The target was a dinitrogenase iron-molybdenum cofactor biosynthesis domain-containing protein: MKIAVSATASDLDALVDPRFGRAPYFIIVDPDSMQFETMENSSGSAPGGTGISVAQAIVGKGVQAVLTGSCGPNAYEVLSVAGVQIIAGVSGTVRDAILSFKQGKLASTPAPDVPPHFGRTDELTSGH

The starting design was a 68-residue minibinder: SMNFSPREFERARALAIVYIIAEAQGIDAKKNKQLRRNYADMKKYYRYFKKEYPEEMAAYERGEGTAD

A model of the two together, with the target as the first chain:
């Protein structure tokens, strides 16, 4: 089992980066062994939105979950459709985030309820 | 014709993108346990988006998508 953590630097003592698409690194880790690799996010400095390209790379790594601060709606949907668990609102060190995940203390983040610029109140109960 | 709500559009686009990922990684999405439930929709929306938004789809095929 592998998980990905958005990170400010390339090691477990880095902080969780608060933005999924702009984090300079992702730590790809087996939470049972704590063996990890680092993926650099070359898209993080791109002038446009980067969430989809980062989500593509993460899905390609075969992870089962992503831990991050926040995740935009387009990236969220790509990860969700690929069966990747999304855990947002994570802070502190990468190491502490992994430990919290292992202890079952983190819960999946529900889908963002954001229609694009037409966020009228179409309701949305998820009527189906 | 595909009349999408904004939410349906985002999901349909995501399905097309995940189809691209599976193809690029050599994953048989029809048989993969995480992807197979969505395989028919992935294939359907890949075809739709490739026809209707070919430049955007080409960018996704290069790993260069620009939406958040």
């Amino acid at each position: 089992m592998k998980i990905a953590v958005s990170a400010t630097a390339s090691d477990l003592d880095a902080l969780v980066d608060p933005r999924f698409g702009r984090a300079p690194y992702f730590i790809i880790v087996d939470p049972d062994s704590m063996q990890f690799e680092t993926m650099e996010n070359s898209s993080g400095s791109a002038p446009g939105g980067t969430g989809i390209s980062v989500a593509q790379a993460i899905v390609g790594k075969g992870v089962q979950a992503v831990l991050t601060g926040s995740c935009g709606p387009n990236a969220y949907e790509v990860l969700s459709v690929a069966g990747v668990q999304i855990i947002a609102g994570v802070s502190g060190t990468v190491r502490d985030a992994i430990l919290s995940f292992k202890q079952g203390k983190l819960a999946s983040t529900p889908a963002p309820d954001v229609p694009p610029h037409f966020g009228r109140t179409d309701e949305l109960t998820s009527g189906h | 014709s595909m009349n999408f709500s904004p939410r349906e559009f985002e999901r349909a686009r995501a399905l097309a993108i995940v189809y691209i990922i599976a193809e690029a990684q050599g994953i048989d999405a029809k048989k993969n346990k995480q992807l197979r439930r969505n395989y028919a929709d992935m294939k359907k929306y890949y075809r739709y988006f490739k026809k209707e938004y070919p430049e955007e789809m080409a960018a996704y095929e290069r790993g260069e998508g620009t939406a958040d």

The site centred on two target helices, one carrying I52, Q56, V59 and G60, the other N74, E77, V78, V81 and A82. The binder laid its first helix against both, supported by a loop and its third helix, while its tail reached target G49. All structures and outcomes here were computed, not measured. Each trial mutated the incumbent, the best design so far.

Trial 1 changed P to W at position 6 and R to N at position 7, early in the first helix. P6 had no steady contact, and R7 only grazed target D113. The variant scored below the incumbent and could not be placed confidently. Such sparse contacts did not explain the loss.

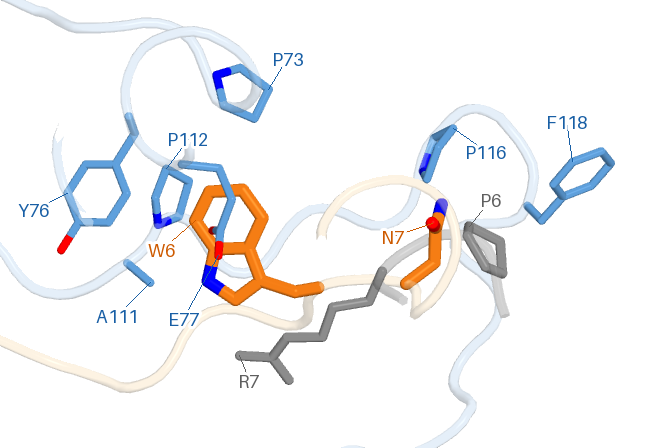
P to W at position 6 and R to N at position 7, overlaid on the earlier pose near target P73, E77 and P116, with old side chains gray, new ones orange and target residues blue. The close-ups each come from a single predicted structure, whose polar contacts are dashed; the text counts only contacts that most of the models share.

Trial 2 paired E to N at position 10 with D to Y at position 68. E10, in the first helix, brushed target P73, N74 and E77; the terminal D68 lay against target G49 and made backbone hydrogen bonds with target N74 and A75. Predicted binding was essentially unchanged, and the incumbent stayed. In a shifted pose, N10 met target A82 and Y68 skimmed target P73, perhaps trading one comparable arrangement for another.

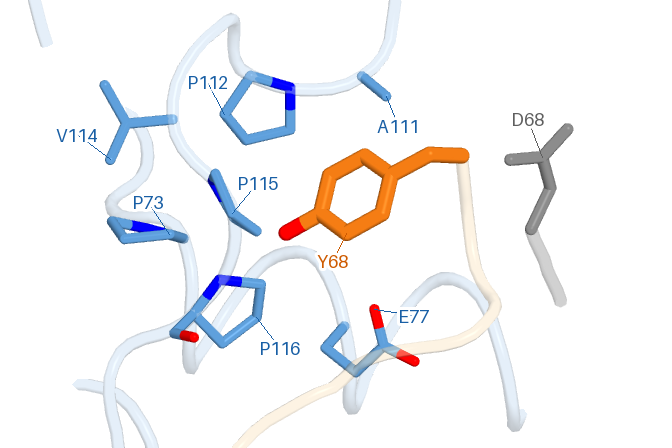
D to Y at position 68 near target P73 and P115, with the old binder overlaid on the new pose.

Trial 3 made two first-helix mutations, R to G at position 11 and I to M at position 17. R11 formed a salt bridge with target E77 and leaned on target V81, while I17 nestled among target I52, Q56 and V78. Predicted binding was greatly reduced, with no reliable pose. Glycine removes a side chain and weakens helices, but methionine may also have fitted poorly.

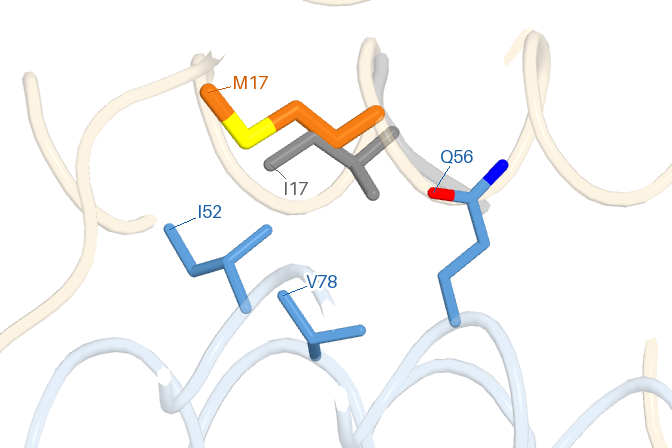
I to M at position 17, beside target I52, Q56 and V78.

Trial 4 altered two loop residues, L to P at position 35 and G to A at position 63. L35 rested on target A82, and G63 grazed target S53 and Q56. The pair was predicted to be damaging and left the pose uncertain. Both mutations restrict the backbone, so either could have distorted its loop.

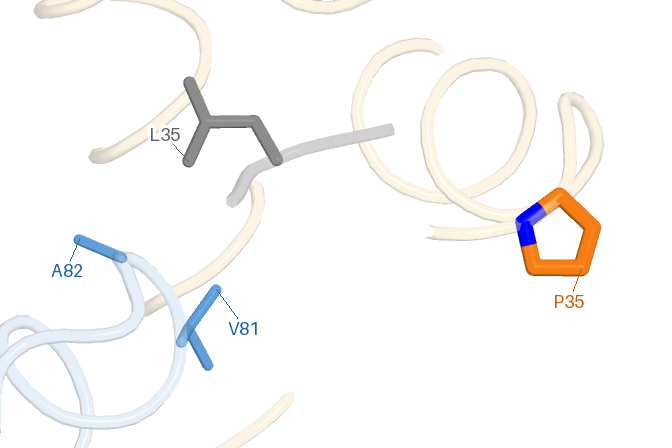
L to P at position 35, overlaid on the earlier pose near target V81 and A82.

Trial 5 changed R to V at position 11, replacing the partner of target E77 and V81. It scored far below the incumbent, and no dependable pose emerged. Valine, like glycine, lacks arginine's reach and charge and suits helices less well, any of which might have mattered.

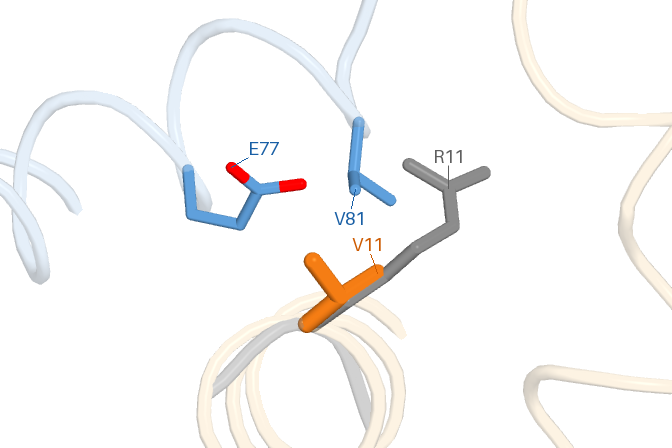
R to V at position 11, overlaid on the earlier pose near target E77 and V81.

Trial 6 changed I to V at position 21, where the first helix met target Q56 and V59. Predicted binding was greatly improved, and this became the incumbent. Valine kept the same partners with one carbon fewer. It may have let the helix settle more comfortably, though the contacts alone did not explain so large a gain.

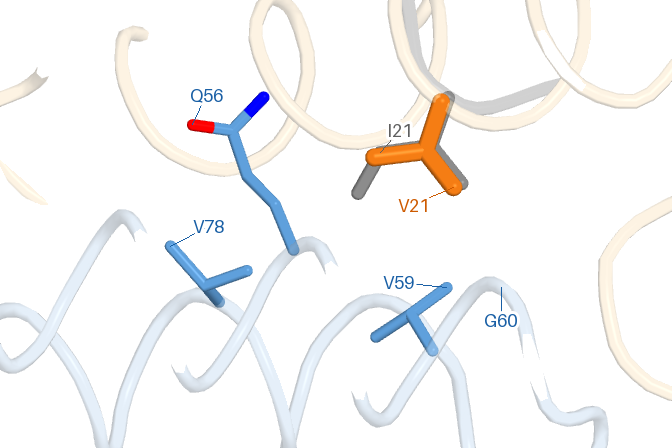
I to V at position 21, beside target Q56, V59 and G60.

Trial 7 combined E to G at position 10 with A to E at position 67. E10 lightly touched target P73, N74, E77 and P115; A67, in the tail, shared a backbone hydrogen bond with target I52 and contacted target N74. The pair scored above the incumbent and was carried forward. G10 merely brushed target E77, and E67 had no steady partner. Removing a negative charge near target E77 may have helped, but neither mutation was tested alone.

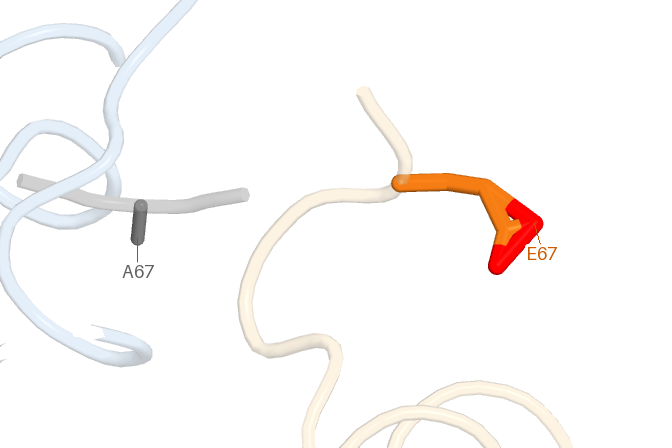
A to E at position 67, with the old binder overlaid on the new pose and no target residue near enough to draw.

Trial 8 changed G to R at position 10, at the fringe of target E77. It was predicted to be tolerated, without displacing the incumbent. R10 settled against target P73, N74 and E77, and binder R7 gained a salt bridge to that glutamate. However, binder R11 and Q34 lost their packing against target E77 and Q64, respectively, so gains and losses plausibly cancelled.

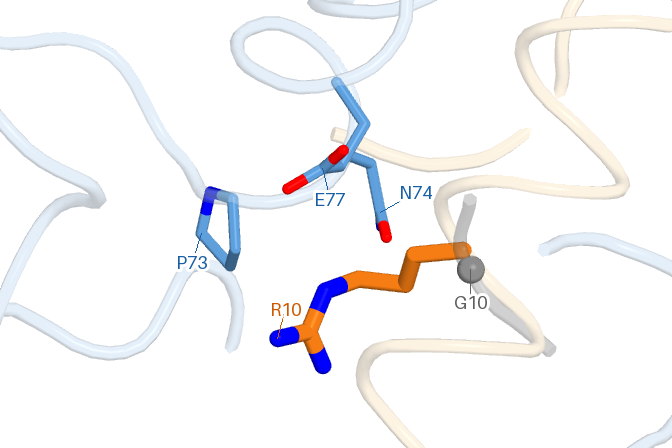
G to R at position 10, beside target P73, N74 and E77.

Trial 9 changed L to V at position 15, a first-helix neighbour of target V81. Predicted binding was reduced. V15 still reached that residue, and binder N38 now pressed against it too. The shorter, branched side chain perhaps covered it less well or weakened the helix.

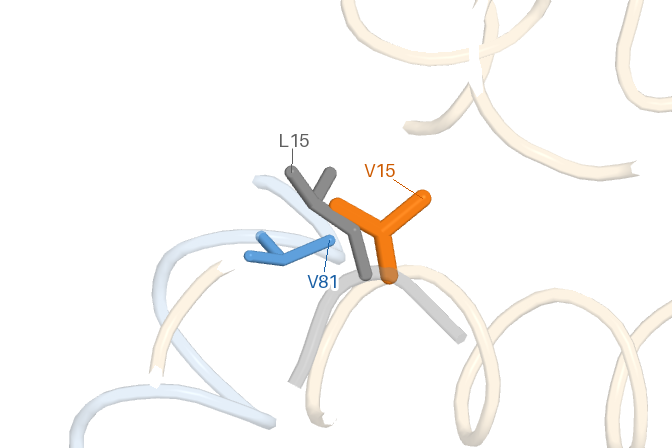
L to V at position 15, beside target V81.

Trial 10 changed N to Y at position 38, a loop residue hydrogen-bonded to the backbone of target V81. The mutation was predicted to be severely damaging. Tyrosine replaced that bond with packing, and the pose shifted: binder R11 and A14 lost target V81, and binder V18 lost target V78. The bulky ring probably pushed the first helix out of place.

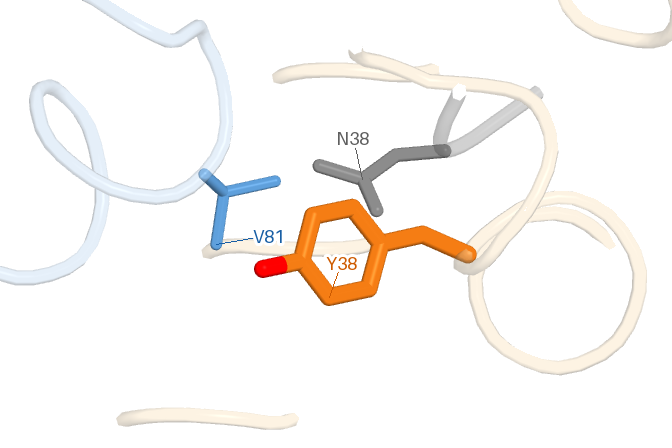
N to Y at position 38, beside target V81.

Trial 11 changed R to Q at position 13 and A to P at position 14. R13 hydrogen-bonded to target N74, while A14 sat against target E77, V78 and V81. The variant scored far below the incumbent and had no trustworthy pose. A mid-helix proline was a likely culprit, although losing the arginine could have contributed.

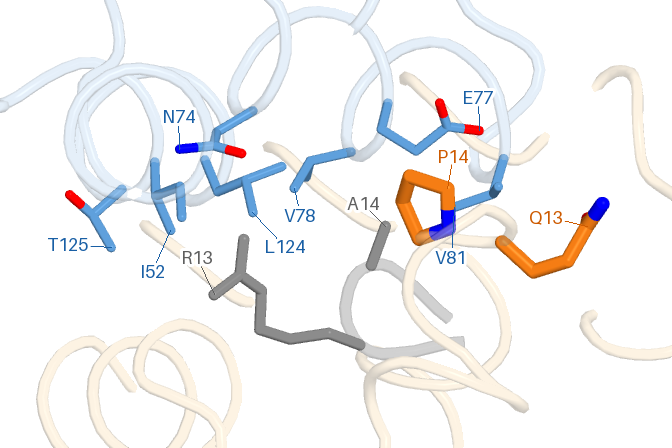
R to Q at position 13 and A to P at position 14, overlaid on the earlier pose near target N74, E77, V78 and V81.

Trial 12 paired Q to V at position 34 with D to F at position 68. From its loop, Q34 hydrogen-bonded to target Q64 and the backbone of target V63 and G83; D68 by then had no steady contact. Predicted binding was reduced. V34 only skimmed target A82 and G83, and F68 found no partner. The pose shifted, gaining contacts at target I52 and N74 but losing some at target E77 and V81. Valine's side chain cannot hydrogen-bond, which may have released the loop.

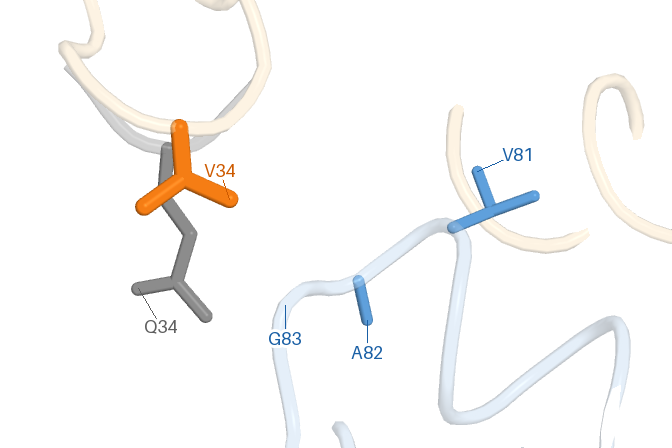
Q to V at position 34 near target V81, A82 and G83, with the old binder overlaid on the new pose.

Trial 13 changed G to L at position 65, where the tail brushed target I52, S53 and Q56. It scored far below the incumbent. L65 made a backbone hydrogen bond to target S53, but the binder moved, its I17 leaving target I52 and its Q34 no longer resting on target Q64. The tail may have needed glycine's small size or flexibility.

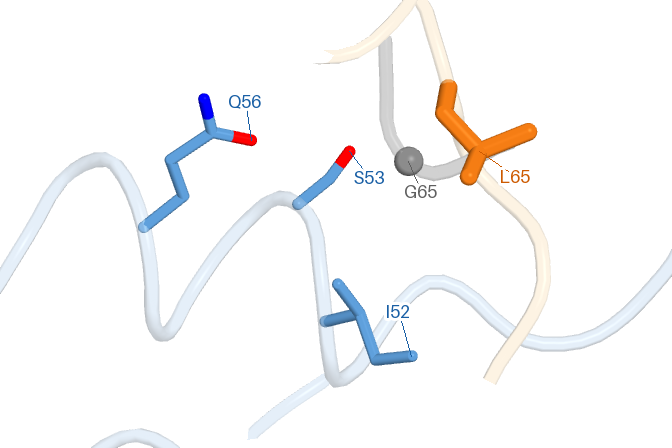
G to L at position 65, beside target I52, S53 and Q56.

Trial 14 changed P to H at position 6 and Y to N at position 60. P6 grazed target P115; Y60, in the third helix, covered target I52 and made a backbone hydrogen bond to target Q56. The pair was predicted to be damaging. H6 gained contacts with target P115, F118 and L124, while N60 kept the bond but lost target I52. Losing the aromatic packing may have outweighed those gains.

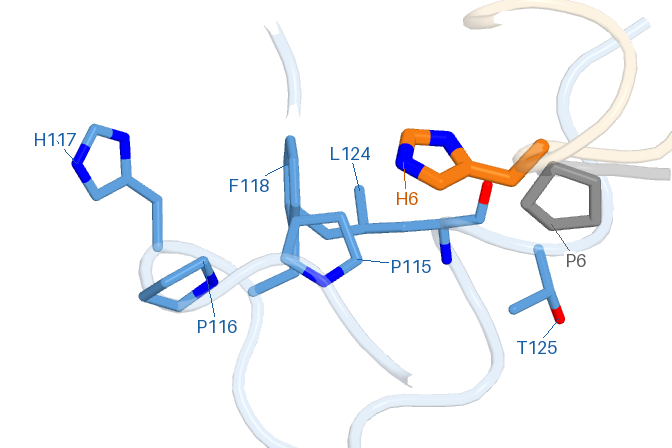
P to H at position 6, near target P115, F118 and L124.

Trial 15 changed A to M at position 14, facing target E77, V78 and V81. Predicted binding was sharply reduced, and the binder could not be placed reliably. Methionine suits helices, so crowding was the likelier cause.

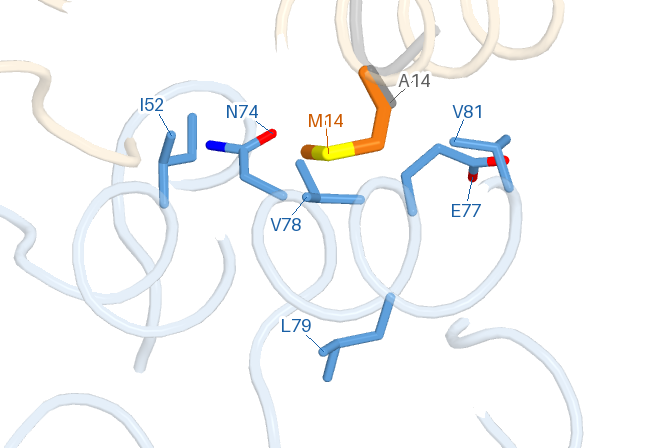
A to M at position 14, overlaid on the earlier pose near target E77, V78 and V81.

Trial 16 combined Q to N at position 25 with E to L at position 67. Q25, late in the first helix, touched target G60, while E67 had no steady partner. The pair was predicted to be advantageous and was kept. N25 retained its contact, and L67 lay against target N74 with backbone hydrogen bonds to target G51 and I52. Binder T66 and D68 also bonded to the backbone of target G49 and T50, respectively. A better-anchored tail could explain the gain, though the mutations were not separated.

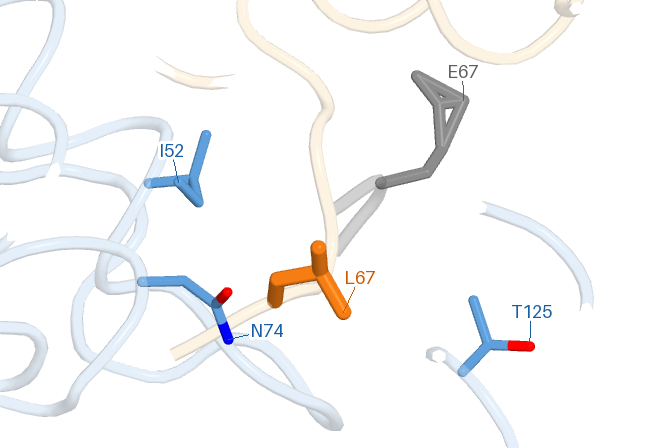
E to L at position 67 near target I52 and N74, with the old binder overlaid on the new pose.

That variant, carrying G10, V21, N25 and L67, was the best overall and scored far above the start: SMNFSPREFGRARALAIVYIVAEANGIDAKKNKQLRRNYADMKKYYRYFKKEYPEEMAAYERGEGTLD

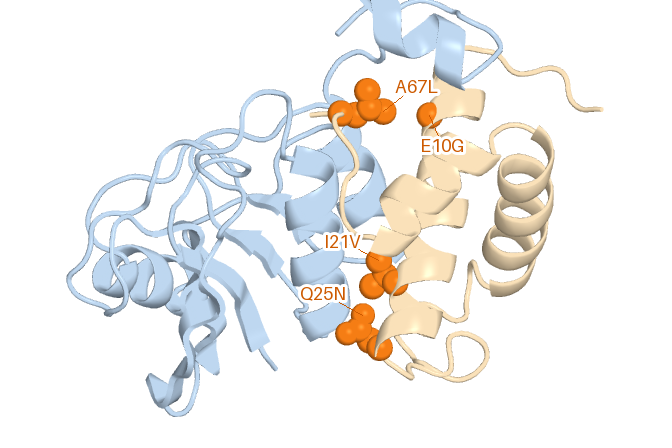
The final complex, with the target pale blue, the binder pale orange and side chains differing from the start as orange spheres.

Against this target, the predictions favored a closely fitted first helix: long, positive R11 by target E77, small A14 beside target V78, and hydrophobic L15, I17 and V18 over target I52, V78, V81 and A82. Size mattered locally, with valine preferred to isoleucine at position 21 but leucine preferred to valine at 15. Position 10 was more forgiving.

Around that helix, they favored hydrogen-bonding amides at binder positions 34 and 38, glycine at 65 and, less certainly, an aromatic ring at 60 and a tail bonded to the target's backbone. They argued against bulk at 14, 38 or 65, short side chains at 11 and, on evidence from paired mutations only, proline at 14 or 35.